# Nanobody substitutions against an SRPBCC family protein

The target is an SRPBCC family protein from Bacteroidota: MEITSGWKDAPGKINDVFNFASDLNNMGILMPEQVINWKADTDTCSFTIKGMTNLSLRLDEIRPNRLIRLVPNGKSPFEFDLVMHFREIGEEQTQIKVELNAELNPMLAMMAKRPLQNLVNIIAEKLSYQKF

The starting nanobody, numbered sequentially along its chain, is: QLQLQESGPGLVKPSETLSLTCTVSGGSIKHIFVYWGWIRQPPGKGLEWIGHIYYDGDTYYNPSLENRVTISVDTSKNQFSLKLSSVTAADTAVYYCARTPVFGARIDHRGQGTLVTVSS

All structures and binding outcomes here come from computational prediction, not from measurement.

Step 1. Q: In the binder's CDR3, P101 rests on target M52, while G104 has no stable contact. What does P101A/G104S do? A: It comes out far ahead in the prediction and becomes the working design. A101 keeps the contact, S104 grazes target L108, and binder V34 and D58 gain target M52 and R114, respectively. The loop may settle differently, though neither substitution can be credited alone.

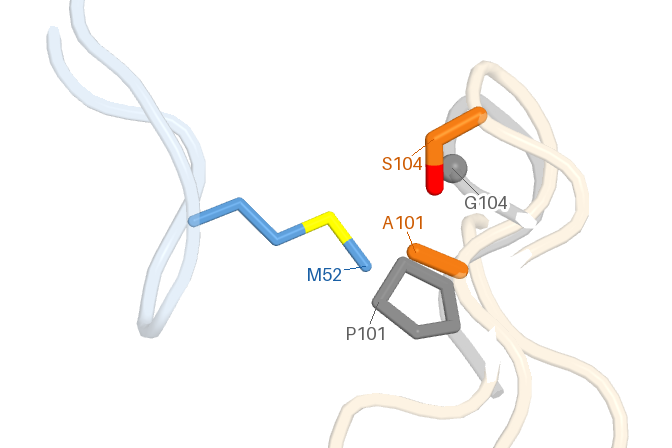
P101A/G104S beside target M52, with old side chains gray, new ones orange and target residues blue. Only one of the repeated predictions is pictured each time, with dashes for its possible hydrogen bonds; only those that persist from model to model count as bonds in the text.

Step 2. Q: F33 in CDR1 lies against target Q34, I49, M52 and L119. How does F33L fare? A: It is predicted to diminish binding greatly. L33 retains only target I49, and binder V34 loses target M52. In this setting, leucine seems unable to cover the surface that the ring spans.

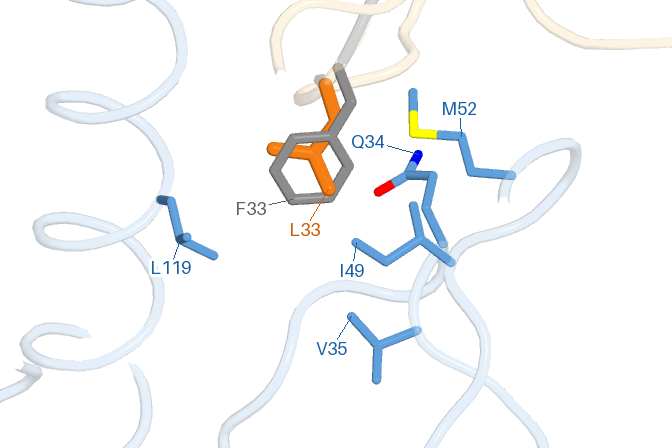
F33L with target Q34, V35, I49, M52 and L119.

Step 3. Q: I32 in CDR1 touches target P32 and L119, and S104 in CDR3 brushes target L108. What follows from I32F/S104L? A: The pair falls far behind in the prediction. F32 meets target P32, N118 and I122 but not L119, while L104 finds no lasting partner. Either the ring's bulk or an exposed leucine could be responsible.

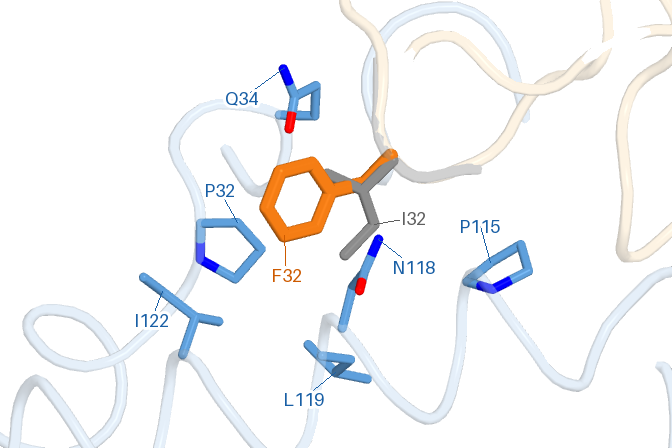
I32F with target P32, N118, L119 and I122.

Step 4. Q: In CDR1, I32 contacts target P32 and L119, while Y35 lies on target M111 and P115 and hydrogen-bonds to the M111 backbone. How does I32N/Y35I compare? A: It comes out behind in the prediction. N32 keeps target P32 and adds a backbone hydrogen bond to Q34; I35 touches only target M111. The new bond may not repay the lost nonpolar contact.

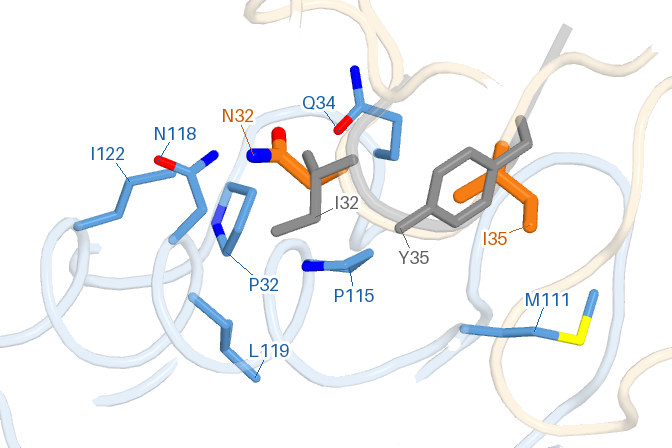
I32N/Y35I with target P32, Q34, M111, P115 and L119.

Step 5. Q: In CDR3, R99 grazes target G51, and F103 sits against target P77, F78, A112 and L116. What does R99T/F103T do? A: It is predicted to diminish binding sharply. T99 has no stable contact, and T103 touches target M52 and P77. Binder A105 gains target M111, but threonine is probably too small and polar to replace the ring, and R99T may add to the cost.

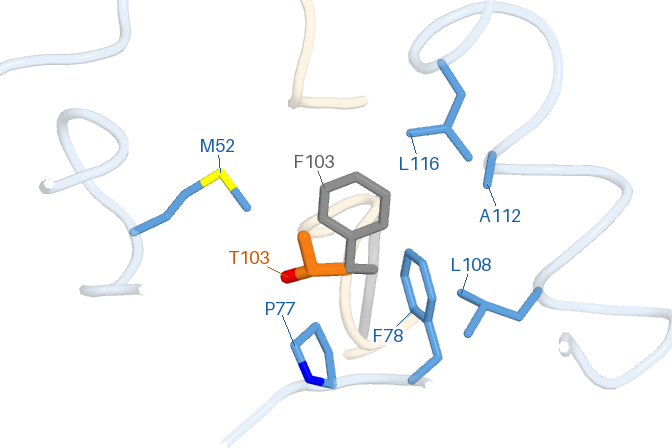
F103T with target M52, P77, F78, A112 and L116.

Step 6. Q: Y35 in CDR1 still contacts target P115 and M111, hydrogen-bonding to the latter's backbone. What happens with Y35T? A: Predicted to boost binding, it joins the working design. T35 keeps only target P115, but binder framework residue W49 gains target M111, and binder V102 gains target L116. Binder F103 now lies among target I49, L55, F78, F80, L116 and L119. A smaller residue may let its neighbours seat better, outweighing the lost hydrogen bond.

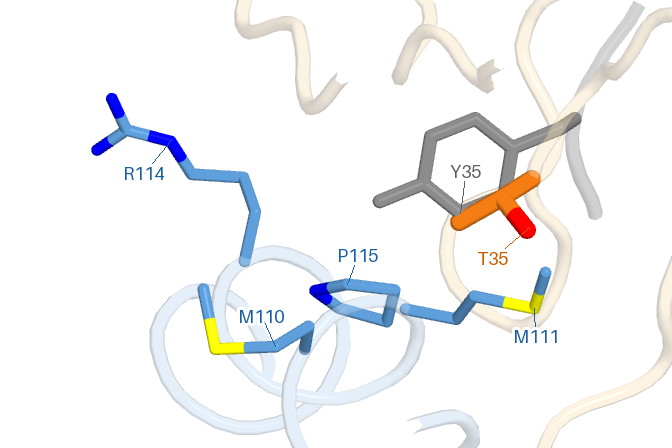
Y35T with target M110, M111, R114 and P115.

Step 7. Q: F103 in CDR3 occupies that hydrophobic pocket between the target's strands and helix. How does F103H fare? A: The prediction puts it far behind. H103 touches target M52, T53 and P77 instead, and binder T35 and W49 lose target P115 and M111. Histidine's smaller, polar ring probably suits the oily pocket poorly.

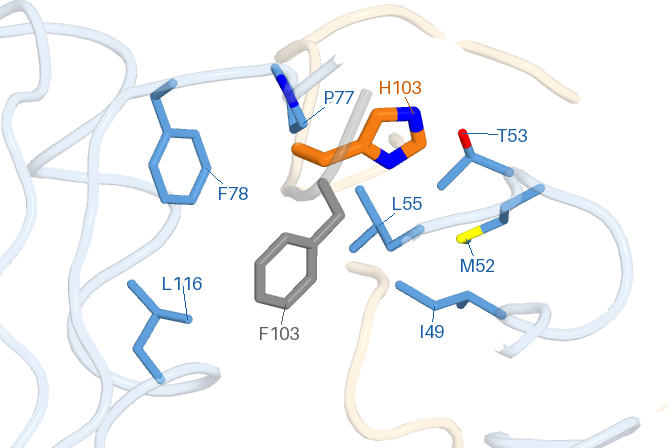
F103H with target I49, M52, T53, L55, P77 and F78.

Step 8. Q: H52 in CDR2 touches target M110 and M111 and hydrogen-bonds to the M110 backbone, while binder F103 fills the pocket. What about H52V/F103I? A: Binding is predicted to diminish greatly. V52 keeps only target M111, and I103 reaches just target I49 and P77. Hydrophobicity alone seems insufficient for the pocket, though the lost hydrogen bond may also matter.

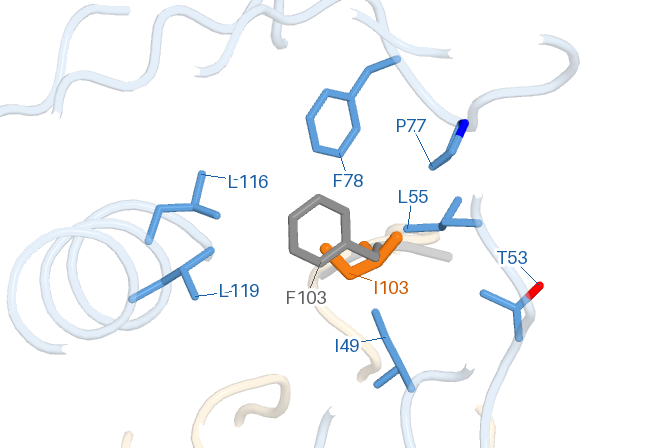
F103I with target I49, L55, P77, F78, L116 and L119.

Step 9. Q: In CDR1, H31 touches target Q34 and M52 and hydrogen-bonds to the K50 backbone; F33 contacts target P32, Q34, V35, I49 and L119. What does H31V/F33V do? A: It lands far behind in the prediction. V31 only skims target Q34 and M52, and V33 touches target M52 alone. Valine's side chain cannot form the hydrogen bond, and both replacements are probably too short.

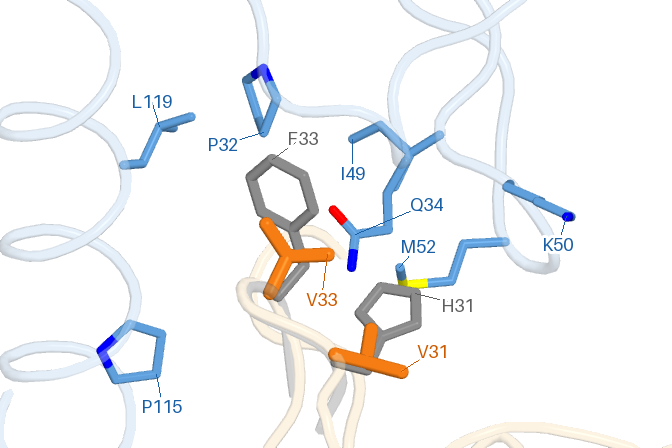
H31V/F33V with target P32, Q34, I49, K50, M52 and L119.

Step 10. Q: I32 in CDR1 now rests on target P32 and Q34, with binder F103 in the pocket. How does I32Y/F103M compare? A: This pair is predicted to diminish binding substantially. Y32 meets target P32 and I122, while M103 touches only target P77 and F78. Flexible methionine may fill the pocket less well than a flat ring, but the tyrosine's share is unknown.

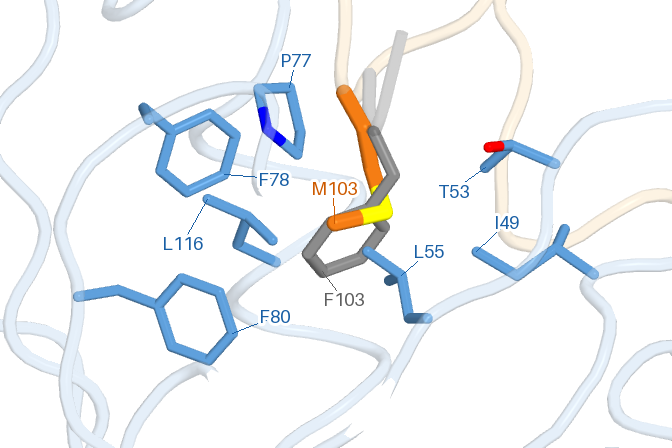
F103M with target I49, L55, P77, F78, F80 and L116.

Step 11. Q: Y54 in CDR2 lies along target R114, P115 and N118, hydrogen-bonding to N118, and binder F103 holds the pocket. What follows from Y54L/F103M? A: It comes out far behind in the prediction. L54 loses target N118, M103 reaches only target I49, P77 and F78, and binder D56 stops packing against target R114. Poorer fit at both the helix and the pocket is a plausible cause.

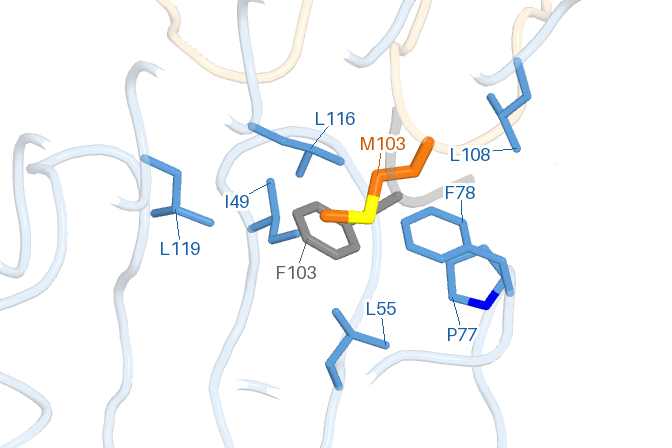
F103M with target I49, P77, F78, L108, L116 and L119.

Step 12. Q: Binder F103 contacts target I49, L55, F78, F80, L116 and L119. What does F103V do? A: Predicted binding diminishes steeply. V103 makes only glancing contact with target I49, T53, P77, F78 and L108, and binder T35 and W49 lose their helix contacts. Valine is apparently too short to anchor the loop.

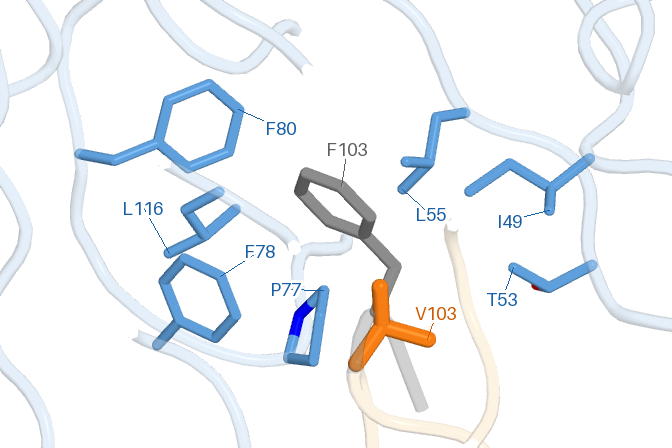
F103V with target I49, T53, L55, P77, F78 and F80.

Step 13. Q: Y60 in CDR2 leans on target M110, and binder F103 sits in the pocket. How does Y60N/F103Y fare? A: The prediction places it far behind. N60 still touches target M110, but Y103 lies against target I49, M52, T53 and P77, leaving most of the pocket. Burying a hydroxyl there is probably costly, although Y60N may contribute.

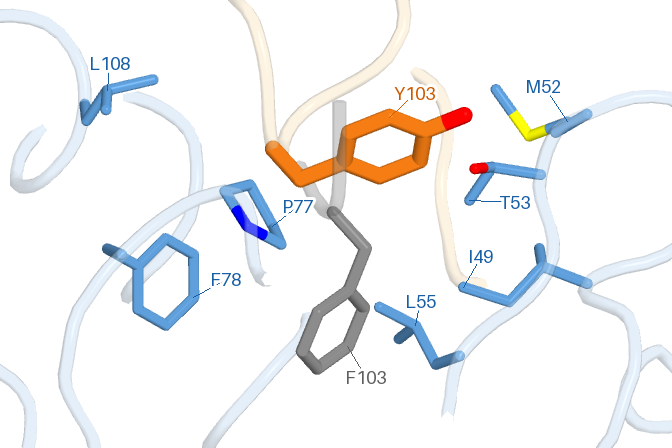
F103Y with target I49, M52, T53, L55, P77 and F78.

Step 14. Q: I32 in CDR1 contacts target P32 and Q34. What happens with I32N alone? A: It is predicted to diminish binding greatly. N32 keeps target P32 and forms a backbone hydrogen bond to Q34, but binder H31, T35 and W49 lose target M52, P115 and M111, respectively. The polar residue may shift the binder at the expense of packing elsewhere.

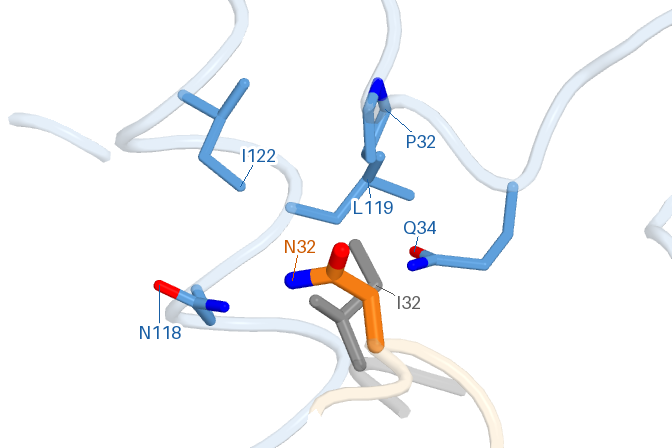
I32N with target P32, Q34, N118, L119 and I122.

Step 15. Q: F33 in CDR1 touches target P32, Q34, V35, I49 and L119, and Y60 in CDR2 touches target M110. What does F33L/Y60H do? A: It comes out ahead in the prediction and becomes the working design. L33 contacts target I49, P115 and L119, H60 keeps target M110, and binder R99 gains a hydrogen bond to the backbone of target G51. Unlike in step 2, leucine reaches the helix, perhaps because Y35T changes the fit, but its effect cannot be separated from that of Y60H.

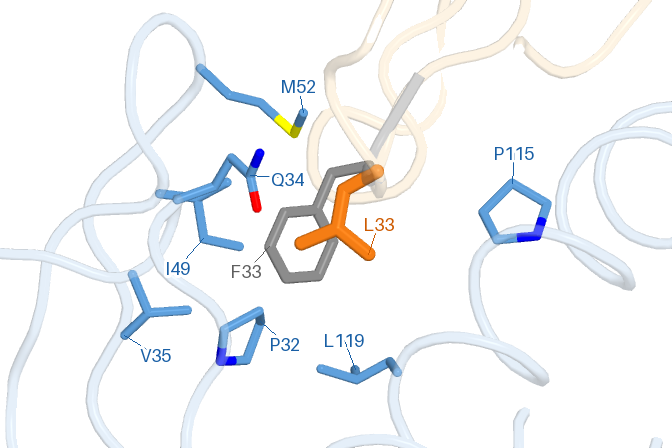
F33L with target P32, Q34, V35, I49, P115 and L119.

Step 16. Q: Y54 in CDR2 contacts target R114, P115 and N118, with a hydrogen bond to N118. How does Y54L alone compare? A: It falls behind in the prediction. L54 keeps target R114 and P115 but loses N118, while binder W49 and H52 lose target M107 and M110, respectively. Tyrosine's reach and hydroxyl probably help hold CDR2 against the helix.

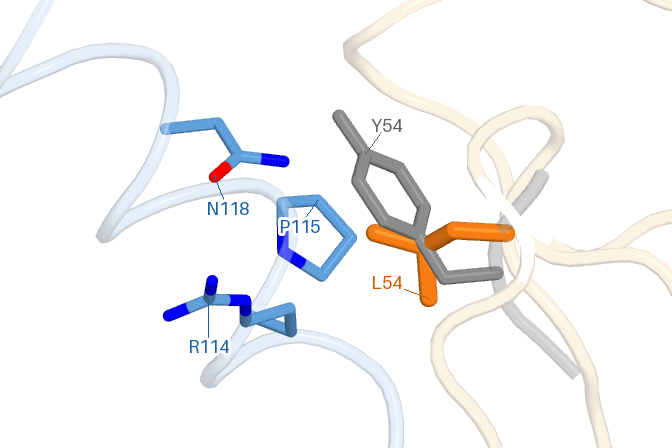
Y54L with target R114, P115 and N118.

The best design overall is the working design from step 15, which carries F33L/Y35T/Y60H/P101A/G104S and comes out far ahead of the start in the prediction. Its sequence is: QLQLQESGPGLVKPSETLSLTCTVSGGSIKHILVTWGWIRQPPGKGLEWIGHIYYDGDTHYNPSLENRVTISVDTSKNQFSLKLSSVTAADTAVYYCARTAVFSARIDHRGQGTLVTVSS

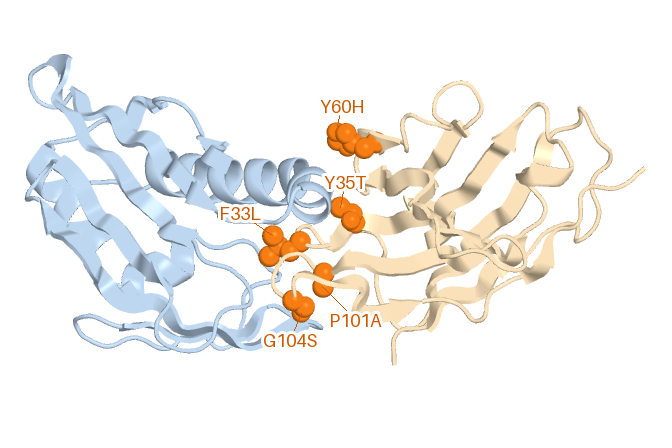
The whole final complex, with the target pale blue, the binder pale orange and side chains that differ from the start as orange spheres.

Against this target, the predictions favor phenylalanine at binder position 103, in the pocket formed by target I49, L55, F78, F80, L116 and L119. Every design with an aliphatic or more polar residue there falls far behind, though only histidine and valine are tested alone. Nearby, binder A101 and S104 are favored as a pair.

In CDR1, the predictions favor isoleucine at 32, small threonine at 35 and a sizeable hydrophobic residue at 33, where leucine comes out ahead only alongside T35 and H60. Polar contacts surround this core: binder Y54 pairs with target N118, binder D56 with target R114, and binder H31 and R99 with the backbones of target K50 and G51. Binder W49, H52 and H60 cover the target's helical methionines. The predictions argue against replacing binder F103, shortening positions 31 and 33 together, swapping Y54 for leucine, or making position 32 polar to gain a hydrogen bond.